# Editing a minibinder against a bacterial endonuclease domain

The target is an endonuclease domain-containing protein from Enterobacteriaceae.

Target sequence, possibly one domain of the protein: MEHLGNMPLAERITNAAAFEDVYRFLLNGSGRLELRRADVAAVRVFLWNYQYQRCAVTGKPLRLASAVLDHCHRTGRVRAVVHRSANAAEGGRYVGRTCGVSVTNLRAMVGSYRKQYTGIGVLYP

Starting binder sequence: MTIKEIIRTFTKEQREPIKEFFEGYIERLDFILANKKNFDKDFVELAEKKRAKDKEIVKEFKEVLAE

Predicted complex (target, then binder):
Amino acid sequence: MEHLGNMPLAERITNAAAFEDVYRFLLNGSGRLELRRADVAAVRVFLWNYQYQRCAVTGKPLRLASAVLDHCHRTGRVRAVVHRSANAAEGGRYVGRTCGVSVTNLRAMVGSYRKQYTGIGVLYP
Amino acid sequence: MTIKEIIRTFTKEQREPIKEFFEGYIERLDFILANKKNFDKDFVELAEKKRAKDKEIVKEFKEVLAE
Repeated sequence: MEHLGNMPLAERITNAAAFEDVYRFLLNGSGRLELRRADVAAVRVFLWNYQYQRCAVTGKPLRLASAVLDHCHRTGRVRAVVHRSANAAEGGRYVGRTCGVSVTNLRAMVGSYRKQYTGIGVLYP
Repeated sequence: MTIKEIIRTFTKEQREPIKEFFEGYIERLDFILANKKNFDKDFVELAEKKRAKDKEIVKEFKEVLAE
């Protein structure tokens, strides 16, 4: 267990030990399934690495500085980490350049993502 | 530890939400695999392996929850 904490997160996600890390990380060891505001930054980093540092909407490589923790407004559930342009849905002239896809394609991908993915079993604060 | 042994370390109330985490992630992986042309080949291959592993984990959860 101690050495699992030193293993790169991407490696931990790809083996059986990463399963324990997923639960403990998301629930912060509290047994609560609702995130506190203070938990958001850590969960964002965890999911970013869990997603192989790629945007959940576009699959494109994603810098952590551009990563936003997305949630489903209907269910309150955390979904994934996405590029801030995808999160905005109505991003302006910067969306295509910063995200690596056109605005039209990004909107279509966001629509499909939101329709097909309702989230994980953790509530966004 | 086996997958089931790890699952049994959680309380009954914790098991369903954690299973839902993996089920939700499988939904995203299904999206990627249904739209392979939009993603590079390396990412698709990782998604296939991850989906297979996550499905195994969900199966183990279902078996433990049925006990």

All structures and binding effects here are model predictions, so experiments might show something different.

## Contacts along the binder's three helices

Can I order L46K without losing binding, given that Leu46, in the binder's third helix, rests against the target's Tyr52? Yes, binding is predicted to improve. Lys46 still lies against Tyr52, but the pose shifts: the binder's Phe21 reaches the target's Phe46, its Tyr25 meets Gln51, and its Asp54 forms a hydrogen bond to Tyr50. The gain may come from this repositioning more than from the lysine's own contact. This design becomes the parent, the best so far, on which new edits are made and judged.

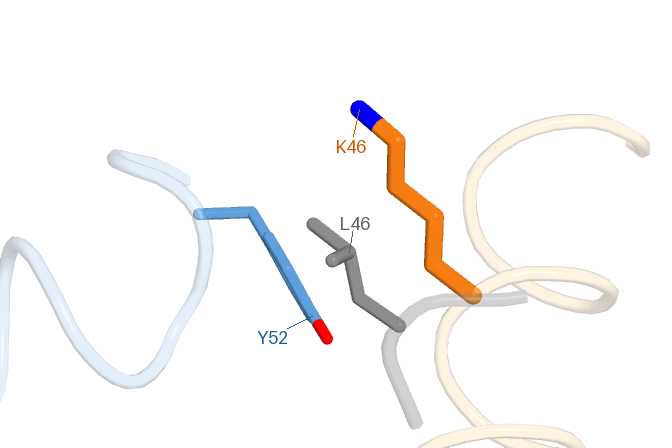
L46K beside the target's Tyr52, with the old side chain gray, the new one orange and target residues blue. Here and below, any dashes link polar atoms that lie close in one sampled model; the text goes by what most predictions agree on, which may be fewer bonds.

What does I6V do to binding, when Ile6 in the binder's first helix only grazes the target's Ala16? It leaves predicted binding about the same, and the parent stays. The shorter valine makes no lasting contact with the target, and probably had little to lose.

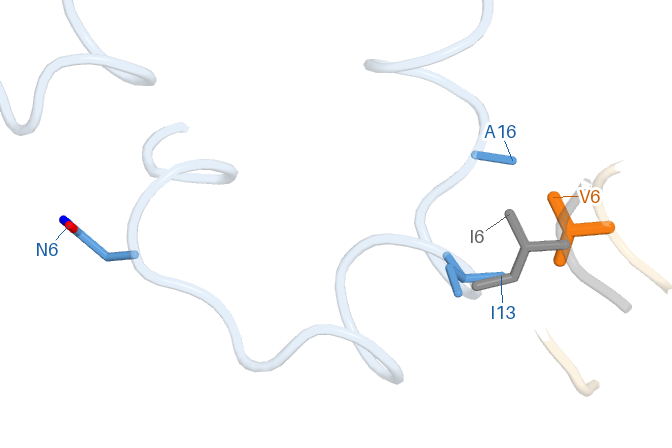
I6V with the target's Asn6, Ile13 and Ala16.

Is E27I/F43I positive, negative or null for affinity? The binder's Glu27, in the second helix, touches the target's Tyr117 and hydrogen-bonds to Thr118, including its backbone. The binder's Phe43, in the third, leans on the target's Arg54 and Gly59. Negative, by prediction, so the pair is dropped. The variant has no reliable pose. Isoleucine can offer neither glutamate's hydrogen bonds nor phenylalanine's flat face, and either loss could be responsible.

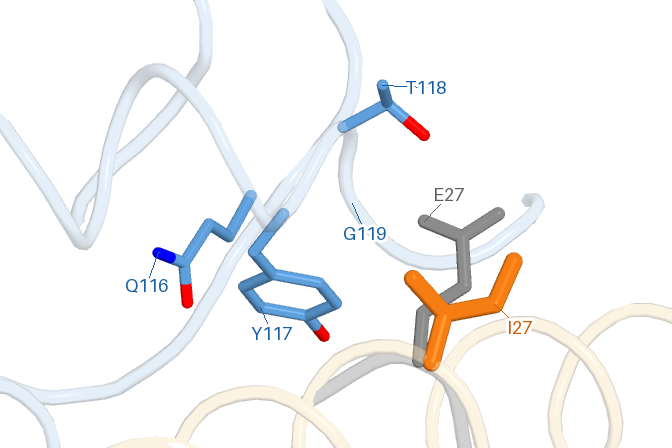
E27I, with the variant laid onto the parent's pose, near the target's Gln116, Tyr117 and Thr118.

Is F21Y safe to order, with Phe21 of the binder's second helix nestled among the target's Phe46, Leu47, Tyr50 and Ile120? No, binding is expected to drop, and Phe21 stays. How the variant sits is uncertain. Tyrosine adds only a hydroxyl, but in such greasy surroundings that group may lack room or a hydrogen-bond partner.

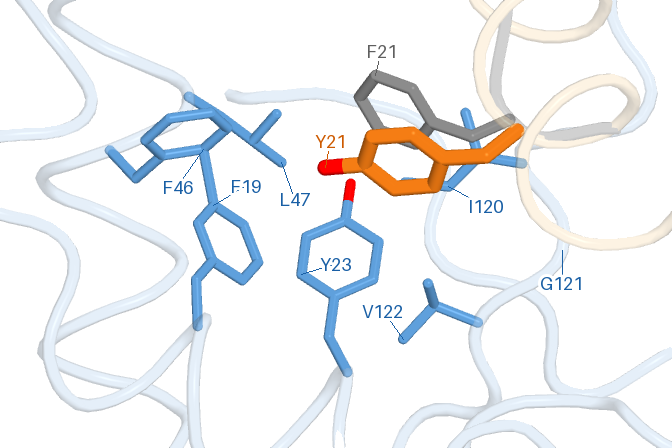
F21Y with the target's Phe46, Leu47 and Ile120.

How does Q14I/I18M affect binding? Gln14 and Ile18, in the binder's second helix, both touch the target's Tyr23. The pair impairs predicted binding and is set aside. No dependable placement emerges. One edit removes a polar group and the other trades a branched side chain for a flexible one, but their effects cannot be separated.

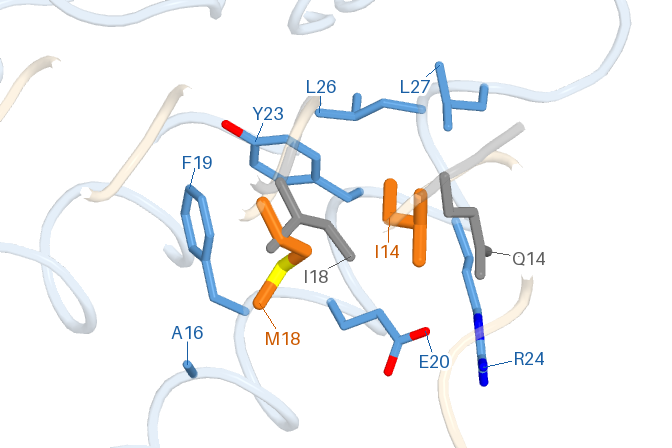
Q14I/I18M around the target's Phe19, Tyr23 and Leu27.

## Around the target's Arg54, Tyr50 and Ile120

How would you rate D40W for affinity, given that Asp40, in the loop between the binder's second and third helices, forms a salt bridge with the target's Arg54? Negative, most likely, so the parent keeps Asp40. The model cannot place this variant with confidence. Tryptophan can stack on arginine, but here that apparently does not make up for losing the charge pair.

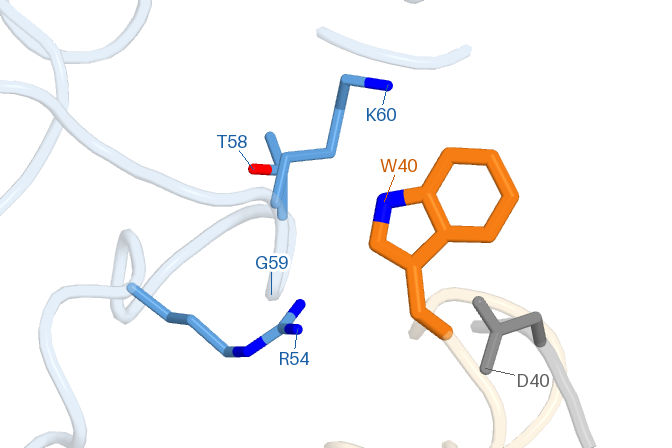
D40W near the target's Arg54, Thr58 and Gly59.

Can I order I18T/F21M and keep binding? The binder's Ile18 touches the target's Tyr23, while its Phe21 sits among Phe46, Leu47, Tyr50 and Ile120. No, predicted binding falls sharply, and neither edit is kept. The pose is unresolved. Threonine is smaller and more polar than isoleucine, and methionine lacks a rigid ring. Together with F21Y, this hints that the site suits phenylalanine specifically, although I18T may share the blame.

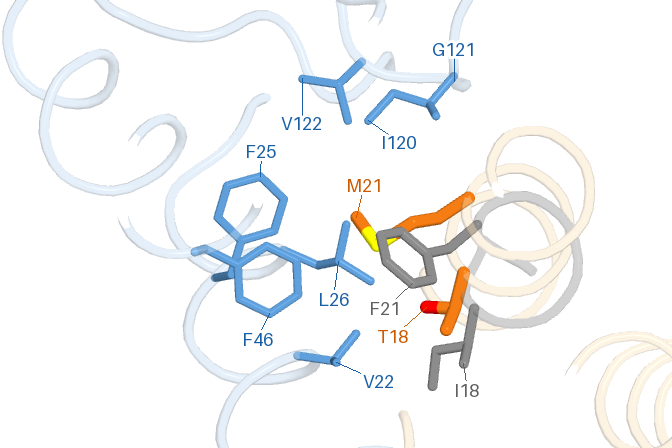
I18T/F21M with the target's Val22, Phe46 and Ile120.

What happens to binding with Y25R? Tyr25, in the binder's second helix, lies against the target's Tyr50 and Gln51 and hydrogen-bonds to the backbone of Tyr50. Computed binding weakens, and the parent stands. With no trustworthy pose to inspect, a reasonable guess is that a flexible, charged arginine covers this surface less well than an aromatic ring.

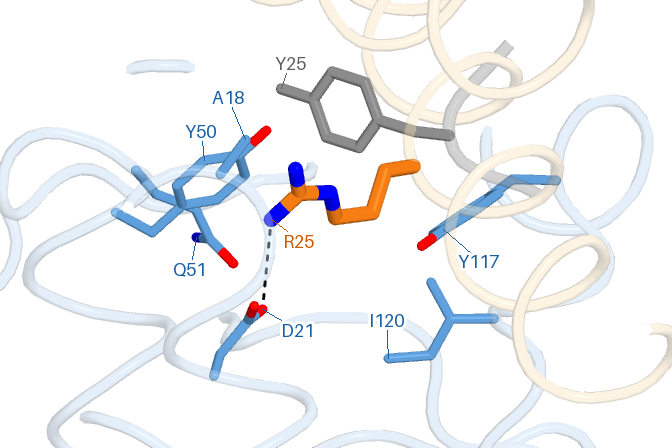
Y25R near the target's Tyr50, Gln51 and Tyr117.

Is D54F a gain, a loss or neither for affinity, when Asp54 in the binder's third helix hydrogen-bonds to the target's Tyr50? A predicted loss, so Asp54 stays. The variant's position is poorly defined. Phenylalanine cannot make that bond, and its bulk may also crowd the space beside Tyr50.

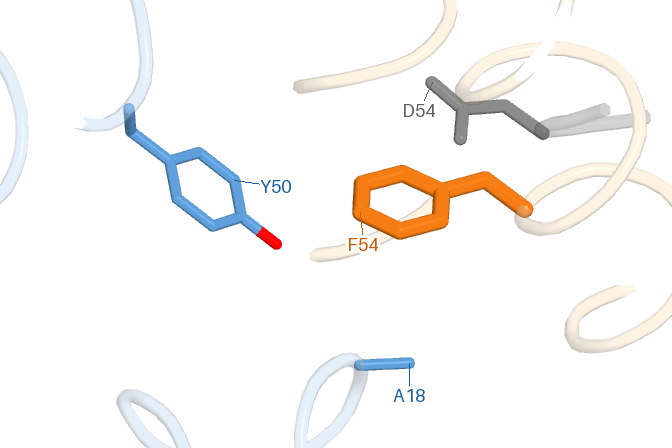
D54F with the target's Ala18 and Tyr50.

Could I order Y25V/D40N without giving up binding? The binder's Tyr25 contacts the target's Tyr50 and Gln51, and its Asp40 pairs with Arg54. No, binding is expected to drop steeply, and the pair is discarded. No convincing pose is found. Valine removes the ring and asparagine removes the charge. Both positions have already suffered from single edits, so both may contribute.

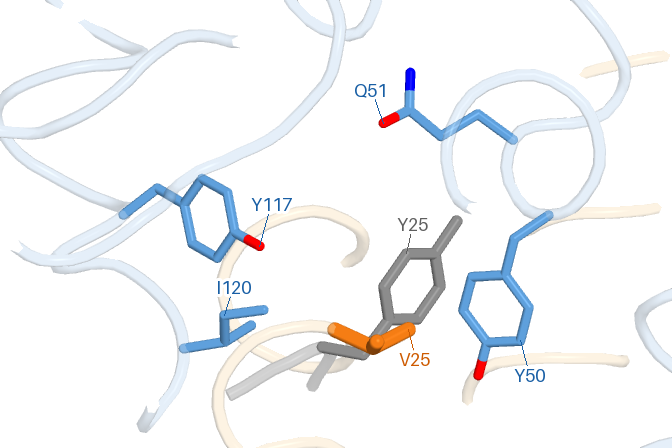
Y25V near the target's Tyr50, Gln51 and Ile120.

## The flanks of the interface

What does P17F do to binding, given that Pro17 in the binder's second helix touches the target's Leu33? It leaves modelled binding essentially unchanged and is not carried forward. Phe17 keeps Leu33 and adds the target's Val122, while the binder's Arg28 gains a hydrogen bond to the backbone of the target's Ala56. There seems to be room for a ring here, but extra contacts alone do not make a design better.

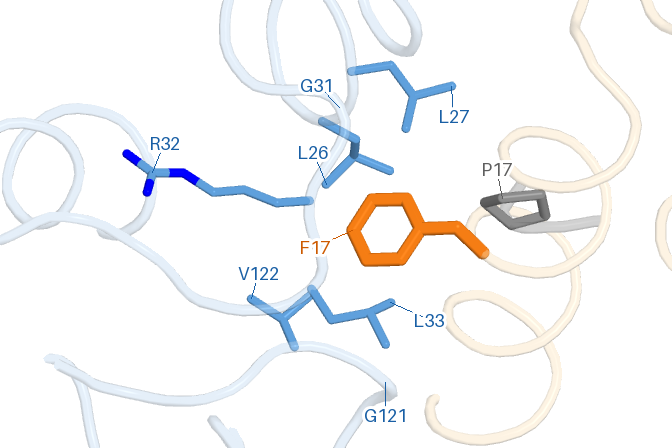
P17F with the target's Leu27, Leu33 and Val122.

Would you call N35F positive, negative or null for affinity? Asn35, in the binder's loop after the second helix, hydrogen-bonds to the target's Gln116. Negative, the prediction says, and Asn35 remains. The binding arrangement becomes uncertain. A phenyl ring cannot replace an amide's hydrogen bond, and it may also suit the loop's shape less well.

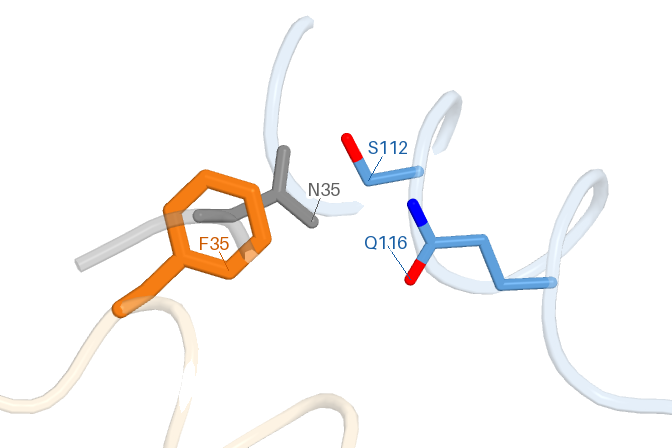
N35F beside the target's Ser112 and Gln116.

Can I order I6H without hurting binding, when the binder's Ile6 just brushes the target's Ala16? Yes, predicted binding holds steady, though the parent is retained. His6 settles against the target's Ala16 and Phe19, and the binder's Gln14 picks up the target's Leu27. Since valine and histidine both pass, this position appears undemanding.

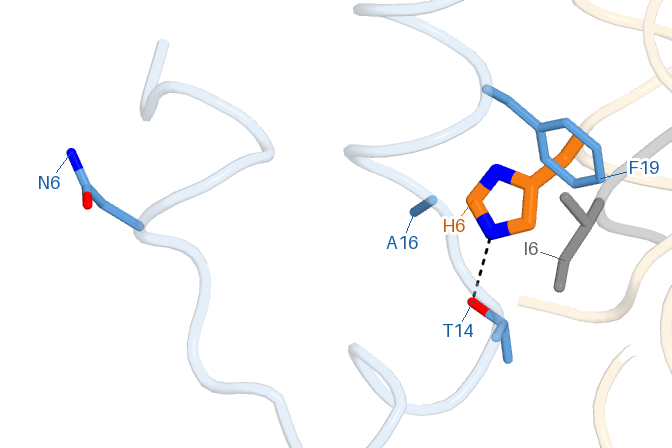
I6H with the target's Thr14, Ala16 and Phe19.

How does F39W change binding? Phe39, in the same binder loop as Asn35, lies along the target's Val57, Thr58 and Gly59. It impairs predicted binding and is rejected. The model settles on no clear pose. Glycine lets a ring come close to the target's backbone, and the larger indole may not fit the space that phenylalanine occupies.

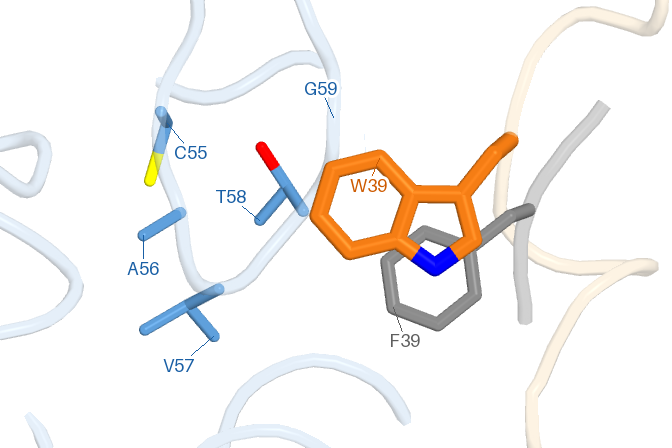
F39W along the target's Val57, Thr58 and Gly59.

## The target's tyrosine-rich face and Phe19

How does Y25W/F43Y rate for affinity? The binder's Tyr25 touches the target's Tyr50 and Gln51, with a hydrogen bond to the Tyr50 backbone, and its Phe43 rests on Arg54 and Gly59. Positive, by prediction, and this design becomes the parent. Trp25 keeps both neighbors and reaches the target's Leu47, while Tyr43 keeps the contacts of Phe43. The backbone hydrogen bond disappears, as does the one from the binder's Asp54 to Tyr50, so neither looks essential. Broader aromatic packing could explain the gain, but neither edit is tested alone.

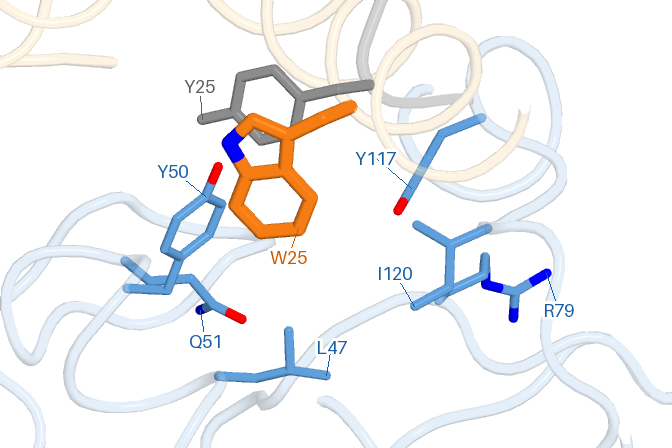
Y25W with the target's Leu47, Tyr50 and Gln51.

Is R28Y an edit I can order without losing binding? Arg28, in the binder's second helix, lies against the target's Ala56 and Tyr117. Yes, binding is predicted to improve greatly, and the variant takes over as parent. Tyr28 keeps those contacts, adds the target's Tyr113 and hydrogen-bonds to the backbone of Ala56. The binder's Glu27 gains packing against Thr118, while its Trp25 loses Leu47. Arg28 also bonds to Ala56 in the P17F variant, with no predicted benefit, so the likelier advantage is a rigid ring that fits among the target's tyrosines while making that bond.

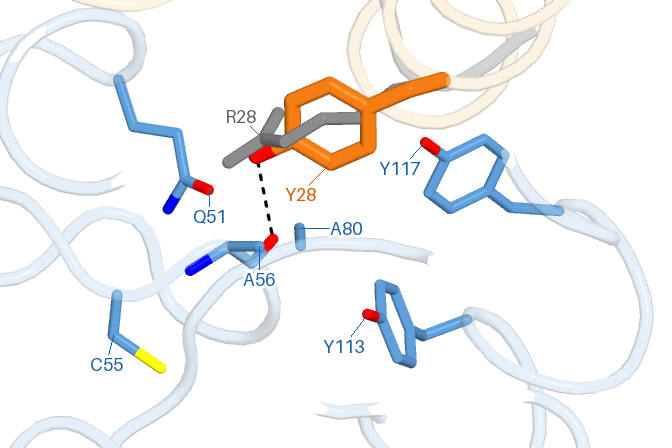
R28Y among the target's Ala56, Tyr113 and Tyr117.

What is the effect of I3L/F31Y on binding? Ile3, in the binder's first helix, hardly reaches the target's Asn15, and Phe31, in the second, sits against the target's Ser112, Tyr113 and Gln116. Predicted binding stays about level, so the parent is unchanged. Leu3 meets the target's Asn15 and Phe19. Tyr31 keeps the old contacts and adds the target's Val57, with a hydrogen bond to its backbone. The binder's Ile6 gains Ala16, while its Glu27 loses packing against Thr118. New hydrogen bonds may only repay the cost of shedding water.

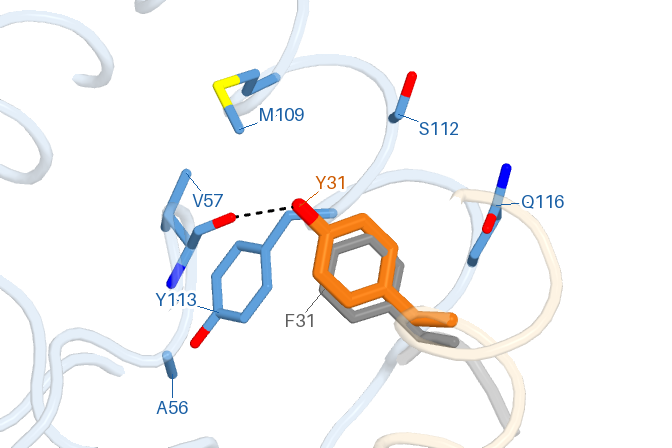
F31Y with the target's Val57, Ser112, Tyr113 and Gln116.

Is K46L positive, negative or null for affinity, with the binder's Lys46 resting on the target's Tyr52? Null, most likely, and the parent keeps lysine. Leu46 touches Tyr52 as well, though the salt bridge from the binder's Asp42 to the target's Arg54 is lost. This reverses the first step without a clear penalty, perhaps because the newer aromatic residues now hold the pose.

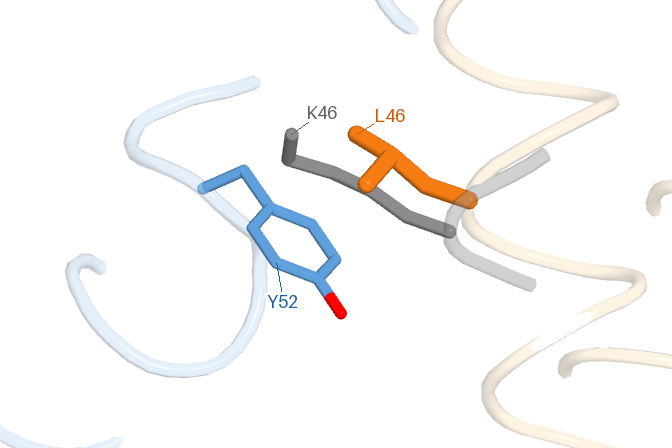
K46L beside the target's Tyr52.

Can I order I6L/F22Y and expect to keep binding? The binder's Ile6 now touches the target's Asn15 and Phe19, and Phe22, in its second helix, also meets Phe19. Yes, computed binding holds steady, and the parent stays. Leu6 contacts the target's Ala16 and Phe19, while Tyr22 keeps Phe19 and adds Val22. Both conservative edits preserve packing on Phe19, which may be why so little changes.

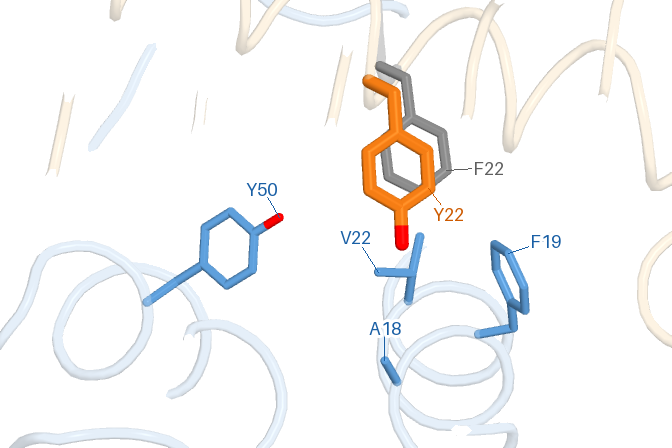
F22Y with the target's Phe19, Val22 and Tyr50.

## What the target wants from a binder

The best design overall is the parent from the R28Y step, carrying Y25W/R28Y/F43Y/L46K. Its predicted binding is far better than that of the start, and its interface is modelled with confidence.

Final binder sequence: MTIKEIIRTFTKEQREPIKEFFEGWIEYLDFILANKKNFDKDYVEKAEKKRAKDKEIVKEFKEVLAE

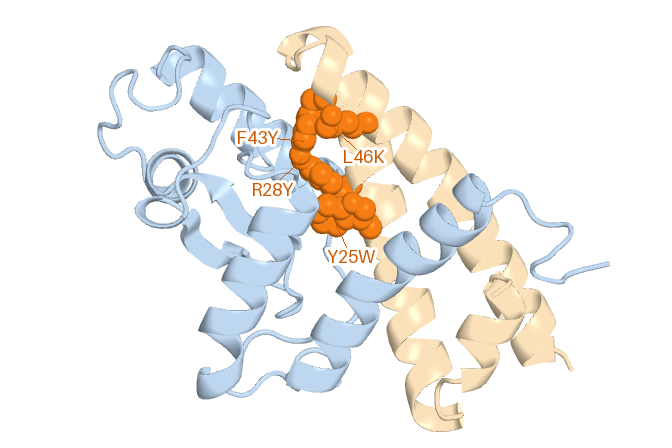
The final complex, with the target pale blue, the binder pale orange and the side chains that differ from the start as orange spheres.

The predictions favor a row of aromatic residues along the binder's second helix. Tyr28 has the strongest support, with its ring against the target's Tyr113 and Tyr117 and a hydrogen bond to the Ala56 backbone. Position 21 favors phenylalanine, among the target's Val22, Phe46, Tyr50 and Ile120. Position 25 favors a large ring over the target's Tyr50 and Gln51, although tryptophan's benefit is seen only together with Tyr43.

In the binder's loop and just after it, the predictions favor a polar Asn35 for the target's Gln116, Phe39 along Val57 to Gly59, and an acidic Asp40 and an aromatic residue at position 43 for Arg54. Binder positions 6, 17 and, in the improved design, 46 tolerate change, as do 3, 22 and 31 in the conservative pairs tried.

The predictions weigh against a hydroxyl on the binder's Phe21, arginine at position 25 and a larger ring at 39. They also disfavor replacing the binder's polar Asn35, Asp40 or Asp54 with bulky aromatic side chains.